The target is the flagellar assembly factor FliW from Clostridium.

Target sequence: MKVTFKKGLPGLDEYKDYEIQEIEGGEEFKLLQCNEKKELGLVIISPFQVEKEYEIKITDEIIKNLSITSPEDVLVYSTVTLNSDPKKITANLRAPILINVHTGLAEQLITENEKYKIKHPIFKG

Starting minibinder: SVSLEEAIERLKEAYKNQDPSNKEVKELMKFLEDPKKFIEKFGLDEEDAKRFFSLGMVLFKKLNQ

Predicted starting complex, target first:
């Protein structure tokens, strides 16, 4: 699925064109691959796979920026930070990526809900 | 749904021909040498072990692009 970040990702503002790749055997984990730089790929997961009751409020500004017409058109992903210790592998639940599946427009935002952490463990053991 | 043994075997097959000089490959190969010992070391339950191994498949794709 092709994805466009008009503002880029924070810290990567110059790169706007990505592709979400579903990997055979990858299950809940996907790859957000930059089309402009081969070495730039982010592992992503649905925050609902990490926190079953994950909640996100979509502001009017985000609805406008992503041209959202219906809630069913929105995908939500969190970036994964890798570590050699599986217990230290985390998802950023504080800064979800929202994607309109019809326009391919995407934006990373900071959620207002302070209970969600930047370094939320994925594996609890 | 695959068994834990099947998930381990898929990872072994995917990584068998990878260049061991790559740092990310070298780190991944460590847990493939004795995956059950690695799982026990970090206290993974069976479901989390399968999820961890599925992440390994995504890392394989990333390394081979």
């Amino acid at each position: 699925m092709k994805v466009t970040f008009k503002k880029g990702l924070p810290g990567l503002d110059e790169y706007k064109d990505y592709e979400i790749q579903e990997i055979e055997g990858g299950e809940e984990f996907k790859l957000l691959q930059c089309n402009e730089k081969k070495e730039l790929g982010l592992v992503i997961i649905s925050p609902f796979q990490v926190e079953k009751e994950y909640e996100i409020k979509i502001t009017d500004e985000i609805i406008k920026n992503l041209s959202i017409t219906s809630p069913e058109d929105v995908l939500v992903y969190s970036t994964v930070t890798l570590n050699s210790d599986p217990k230290k592998i985390t998802a950023n639940l504080r800064a979800p990526i929202l994607i309109n599946v019809h326009t391919g427009l995407a934006e990373q935002l900071i959620t207002e809900n302070e209970k969600y952490k930047i370094k939320h463990p994925i594996f609890k053991g | 749904s695959v068994s834990l043994e099947e998930a381990i075997e898929r990872l072994k097959e995917a990584y068998k021909n990878q260049d061991p000089s790559n740092k990310e490959v070298k780190e991944l190969m460590k847990f493939l040498e004795d995956p059950k010992k690695f799982i026990e070391k970090f206290g993974l339950d069976e479901e989390d072990a399968k999820r961890f191994f599925s992440l390994g498949m995504v890392l394989f794709k990333k390394l081979n692009q």

All structures and binding changes here come from computational prediction, not laboratory measurement.

## Variant 1

Q: Is predicted binding to the target worse or better with the binder mutation p.Leu44Tyr?

A: Worse. In a binder loop, Leu44 rests against target Pro86, whereas tyrosine finds no lasting partner. Nearby binder Phe42 also loses its hold on target Asp85 and Lys87, suggesting that the larger ring unsettles this corner. The starting design remains the baseline.

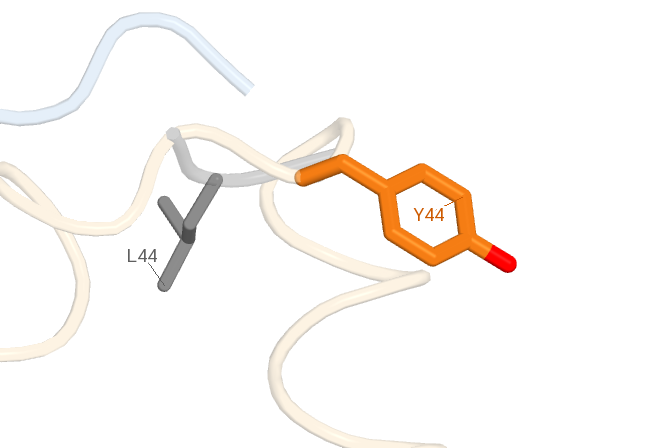
The p.Leu44Tyr site, with the old binder overlaid on the new pose, the old side chain gray and the new orange; target residues, otherwise blue, are too distant to appear. Only one of the repeated predictions is pictured each time, with dashes for its possible hydrogen bonds; the description keeps to bonds found in a majority of the models.

## Variant 2

Q: Could p.Arg10Lys, p.Ala14His and p.Lys61Ile together weaken the interaction?

A: Unlikely; it is predicted to stay similar. Binder position 61, in helix 4, touches target Ile23 with either side chain. Helix 1 gains contacts, including target Thr81 and Ile118, while helix 4 loses hydrogen bonds to target Gly26 and Gln33. These shifts may cancel, and the baseline stays.

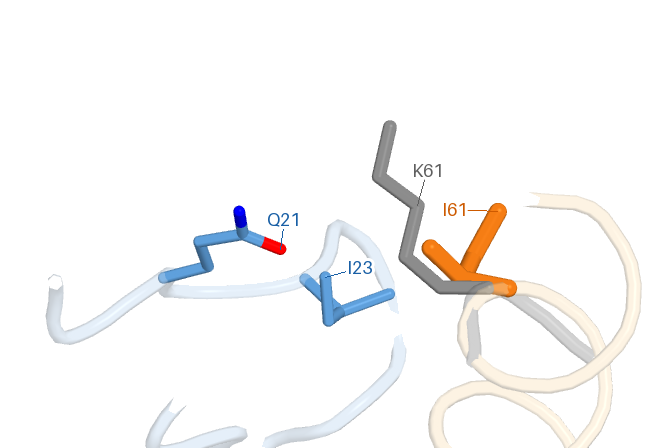
The p.Lys61Ile site beside target Gln21 and Ile23.

## Variant 3

Q: Is combining p.Arg10Val, p.Phe42Arg and p.Arg51Gly expected to enhance or reduce affinity?

A: It is expected to reduce it greatly, so the baseline stays. No reliable bound arrangement emerges. Previously, binder Arg10 grazed target Gly25, binder Phe42 lay against target Asp85 and Pro86, and binder Arg51 formed a salt bridge with target Glu28. Glycine removes that bridge and may loosen helix 4, but no single mutation can be blamed.

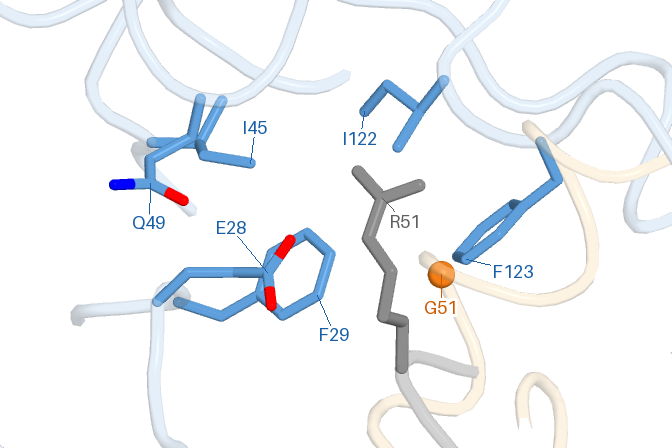
The p.Arg51Gly site, overlaid on the earlier pose, near target Glu28, Ile122 and Phe123.

## Variant 4

Q: What does p.Leu59Val do to predicted target engagement?

A: It strengthens it, giving a new baseline. Both side chains reach from helix 4 to target Leu82. With valine, binder Val58 and Gln65 gain contact with target Leu31, and the hydrogen bond from binder Ser54 moves from target Gly26 to Gly25. The smaller residue may let the helix settle more snugly.

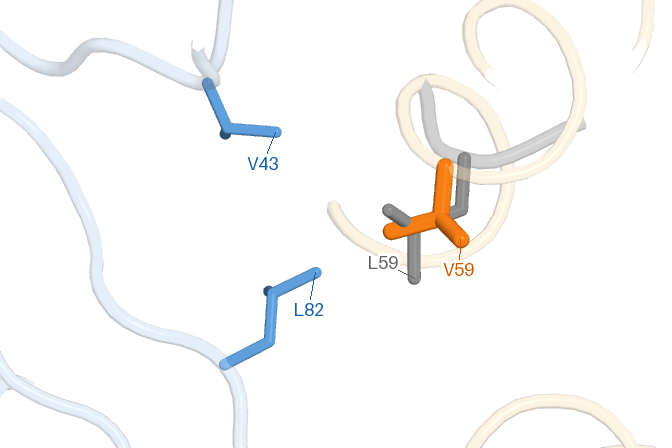
The p.Leu59Val site with target Val43 and Leu82.

## Variant 5

Q: True or false: p.Val58Ser would boost predicted affinity.

A: False; predicted affinity falls sharply, and the baseline holds. Binder Val58, in helix 4, nestles among target Ile23, Gly26, Phe29, Leu31 and Val43. Serine reaches only the last of these. A small polar group is probably a poor match for this largely hydrophobic patch.

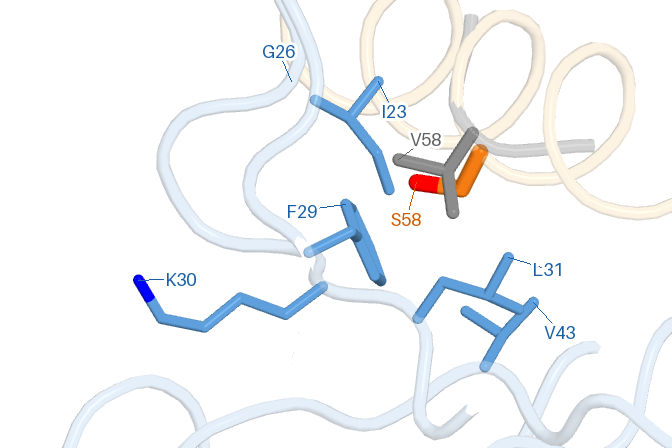
The p.Val58Ser site among target Ile23, Phe29, Leu31 and Val43.

## Variant 6

Q: Is modelled binding worse or better with p.Glu27Leu, p.Leu44Ala and p.Met57Phe?

A: Far worse, so none is kept. Binder Leu27 makes fuller contact with target Ser84 than glutamate did, and binder Phe57 stays against target Gly25. The short Ala44 in the binder loop no longer reaches target Pro86. That loss echoes variant 1 and may contribute, though it is not isolated here.

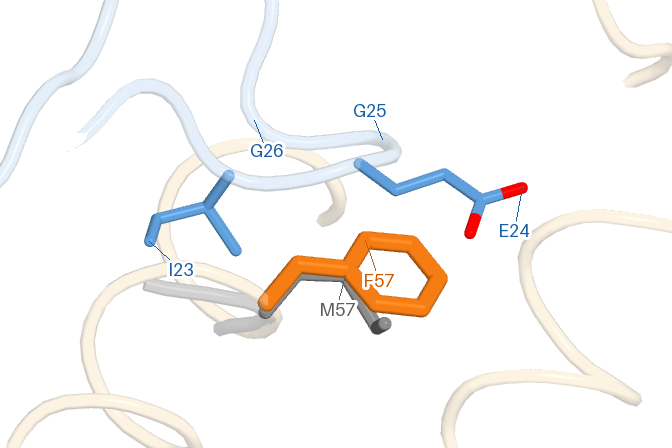
The p.Met57Phe site beside target Ile23 through Gly26.

## Variant 7

Q: Could p.Ser1Tyr weaken the interaction?

A: Yes, it is predicted to, and the baseline stays. Neither residue at the binder's N-terminus touches the target consistently. Binder Gln65 loses a hydrogen bond to target Gln33, but the local contacts do not explain the result.

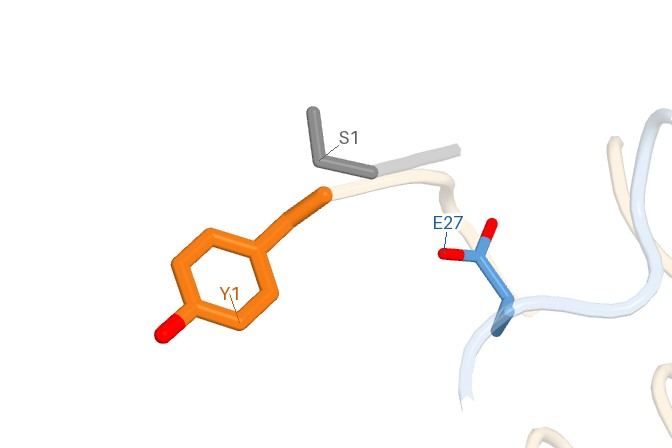
The p.Ser1Tyr site with target Glu27.

## Variant 8

Q: Is pairing p.Arg10Tyr with p.Asp48Met expected to be affinity-enhancing or affinity-reducing?

A: Expected to be strongly reducing, so both are dropped. Binder position 10 loses contact with target Gly25. In helix 4, binder Met48 still meets target Phe123 but cannot reproduce aspartate's hydrogen bond to the backbone of target Lys124. Either loss could matter.

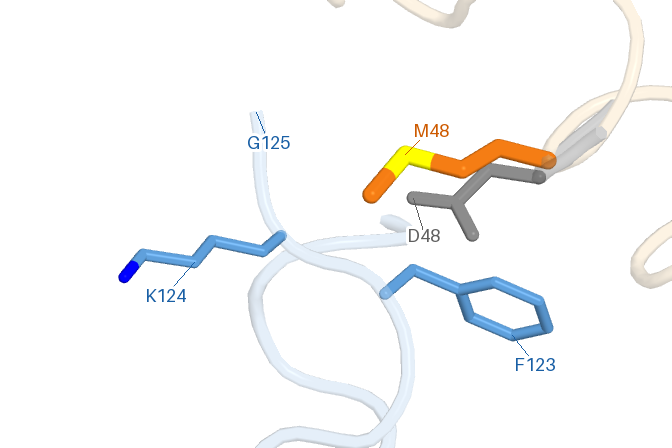
The p.Asp48Met site with target Phe123, Lys124 and Gly125.

## Variant 9

Q: What is the predicted consequence of p.Leu55Phe for target engagement?

A: Probably weaker engagement, so leucine stays. Binder Leu55, in helix 4, contacts target Phe29, Leu82, Ile89 and Phe123. The new ring trades target Phe123 for Val43 and Val80, while binder Val59 loses target Leu82. The extra bulk may displace good neighbouring contacts.

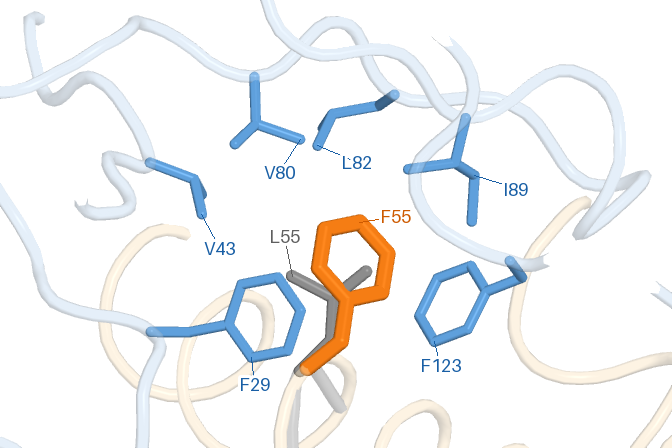
The p.Leu55Phe site among target Phe29, Val43, Val80, Leu82 and Ile89.

## Variant 10

Q: True or false: p.Glu27Pro with p.Phe52Met would raise predicted affinity.

A: True, and both enter the baseline. Binder Pro27, in helix 2, sits against target Asn83 and Ser84, where glutamate only brushed the latter. Binder Glu24 and Leu28 also reach target Leu82. In helix 4, binder Met52 keeps target Phe123 but gives up Pro86 and Ile89. The gains around helix 2 may outweigh that loss.

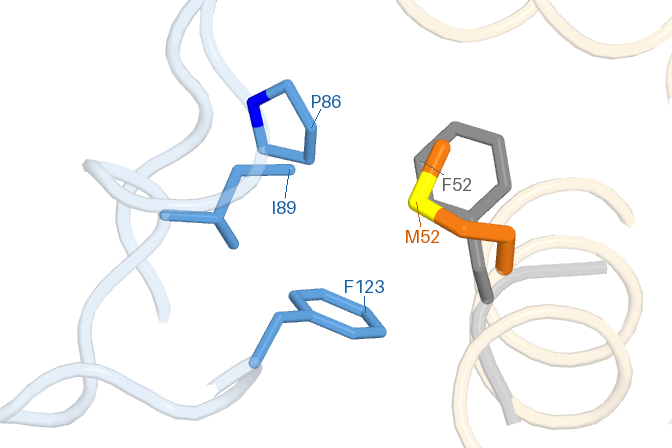
The p.Phe52Met site with target Pro86, Ile89 and Phe123.

## Variant 11

Q: Is predicted binding worse or better with p.Glu24Leu and p.Asp48His?

A: Much worse, leaving the baseline unchanged. In a binder loop, Leu24 only skims target Leu82, against which glutamate rested, and binder Leu28 loses it too. Binder His48 keeps target Phe123 and hydrogen-bonds to the backbone of target Lys124 instead of Gly125. Such a bond evidently cannot rescue this pair.

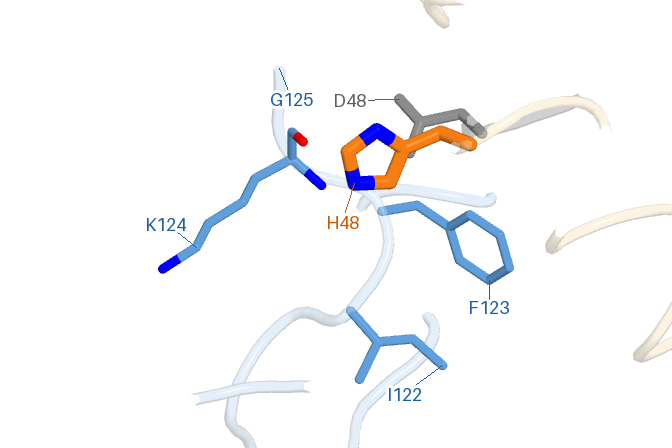
The p.Asp48His site beside target Ile122 through Gly125.

## Variant 12

Q: Could p.Val58Leu weaken the interaction?

A: Yes, severely, according to the prediction, so valine stays. Leucine retains most of valine's partners but loses target Gly26, and binder Ser54 comes away from the target's Gly25–Glu27 loop. The longer side chain may lift helix 4 off that loop. Together with variant 5, this suggests that both size and hydrophobicity matter here.

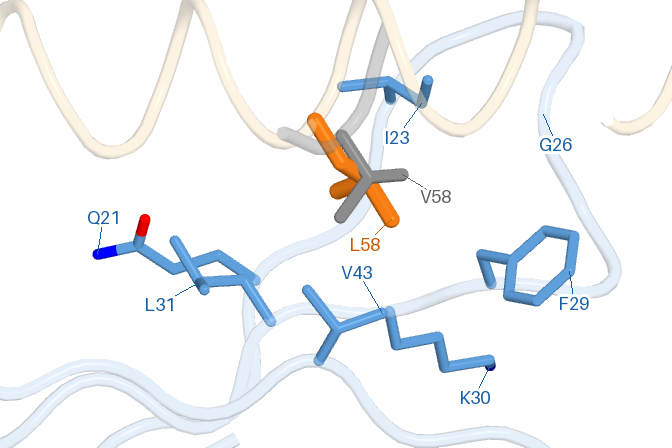
The p.Val58Leu site among target Ile23, Gly26, Phe29 and Leu31.

## Variant 13

Q: Are p.Phe42Tyr, p.Met52Phe and p.Phe53Ile together expected to enhance or reduce affinity?

A: They are expected to enhance it, and all join the baseline. Restored binder Phe52 regains target Pro86 and Ile89. Binder Tyr42, in helix 3, keeps target Asp85 and Pro86, though its backbone hydrogen bond to target Lys87 is absent here. Binder position 53 has no stable partner either way. The recovered aromatic packing is a plausible but unproven cause.

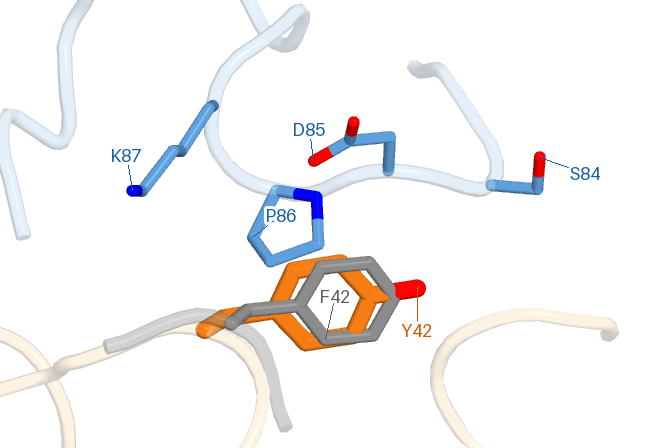
The p.Phe42Tyr site beside target Ser84 through Lys87.

## Variant 14

Q: What do p.Asp48Trp, p.Ser54Leu and p.Gln65Asn do to predicted engagement?

A: They weaken it greatly and are dropped. Binder Trp48 spreads across target Ile122 to Lys124, and binder Asn65 adds hydrogen bonds to target Gln21 and Lys38. However, binder positions 48 and 54 both lose their hydrogen bonds to the target backbone. Hydrophobic bulk may be a poor substitute beside these loops.

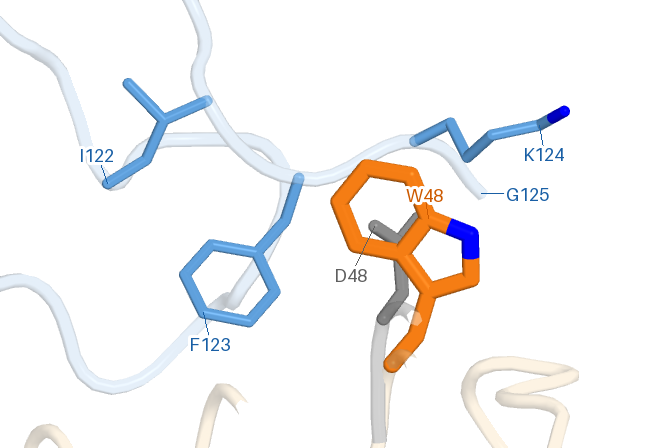
The p.Asp48Trp site beside target Ile122 through Gly125.

## Variant 15

Q: True or false: p.Arg51Met with p.Lys61Tyr would boost predicted affinity.

A: False; it stays about level, and the baseline holds. Binder Met51 loses arginine's hydrogen bonds and its salt bridge to target Glu28, but touches target Phe29 as well as Phe123. Binder Tyr61 adds target Leu31 to Ile23. New hydrophobic contact may offset the polar losses.

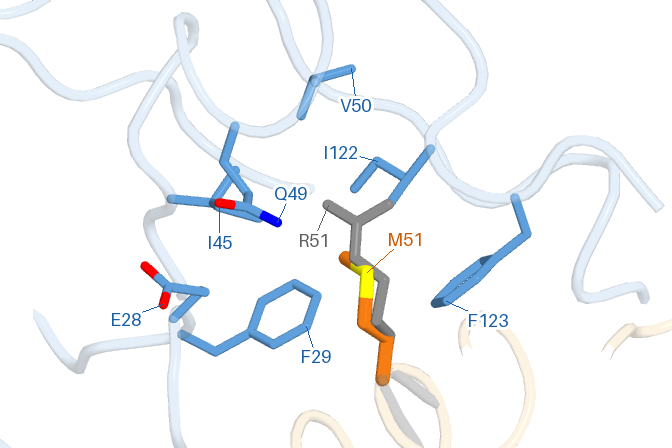
The p.Arg51Met site near target Glu28, Phe29 and Phe123.

## Variant 16

Q: Is computed binding worse or better with p.Met29Lys?

A: Better, and lysine joins the baseline. Neither residue at this helix 2 position contacts the target steadily. Elsewhere, binder Leu44 regains target Pro86 and binder Gln65 regains target Leu31. The effect seems indirect, and the contacts leave its cause unclear.

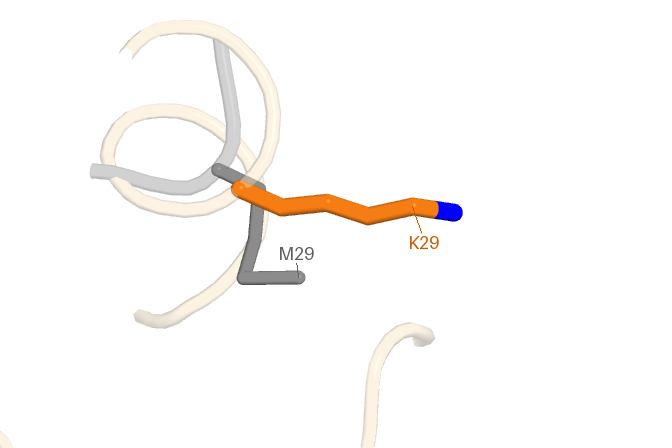
The p.Met29Lys site, with no target residue near enough to show.

## Variant 17

Q: Could p.Tyr42Arg with p.Asp48Leu weaken the interaction?

A: Yes, the prediction is weaker binding, so neither is kept. Binder Arg42 holds target Pro86 and Lys87 but loses Asp85, while binder Leu48 touches target Phe123 as aspartate did. Losing either the ring or the carboxylate could be responsible.

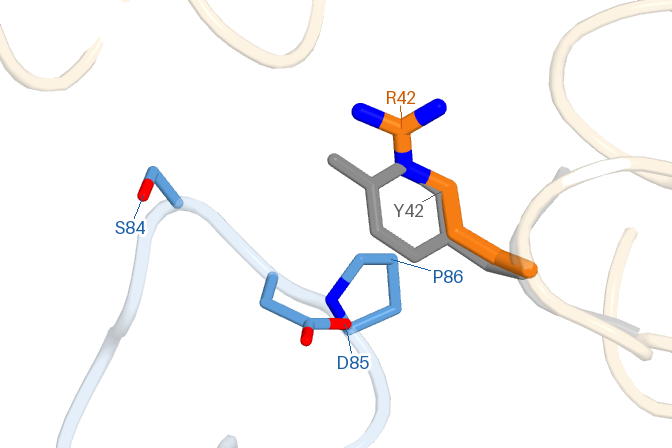
The p.Tyr42Arg site with target Ser84, Asp85 and Pro86.

## What FliW asks of a binder

The best design is variant 16: SVSLEEAIERLKEAYKNQDPSNKEVKPLKKFLEDPKKFIEKYGLDEEDAKRFISLGMVVFKKLNQ

It carries p.Glu27Pro, p.Met29Lys, p.Phe42Tyr, p.Phe53Ile and p.Leu59Val, and is predicted to bind far better than the starting design.

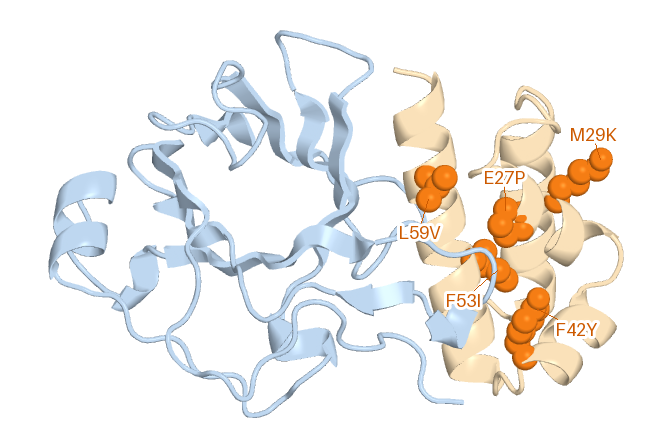
The final complex, with the target pale blue, the binder pale orange and side chains that differ from the start as orange spheres.

The predictions favor a closely fitted hydrophobic face on binder helix 4, set against target Phe29, Leu31, Leu82, Ile89 and Phe123. Single mutations give the clearest preferences: valine over serine or leucine at 58, leucine over phenylalanine at 55, and valine over leucine at 59. Elsewhere in the binder, they favor leucine over tyrosine at 44 and, away from the interface, lysine over methionine at 29.

Combined mutations, less conclusively, favor aromatic binder residues at 42 and 52 around target Pro86, and proline at 27 beside target Ser84. They also favor the small polar binder residues Asp48 and Ser54 beside the target's loops. Every variant replacing Asp48 fares worse, though none changes it alone. Binder positions 51 and 61 appear more tolerant, accepting methionine and tyrosine together.

Above all, the predictions argue against a small polar residue at 58 and against extra bulk at 44, 55 or 58, even when the larger side chain reaches new parts of the target.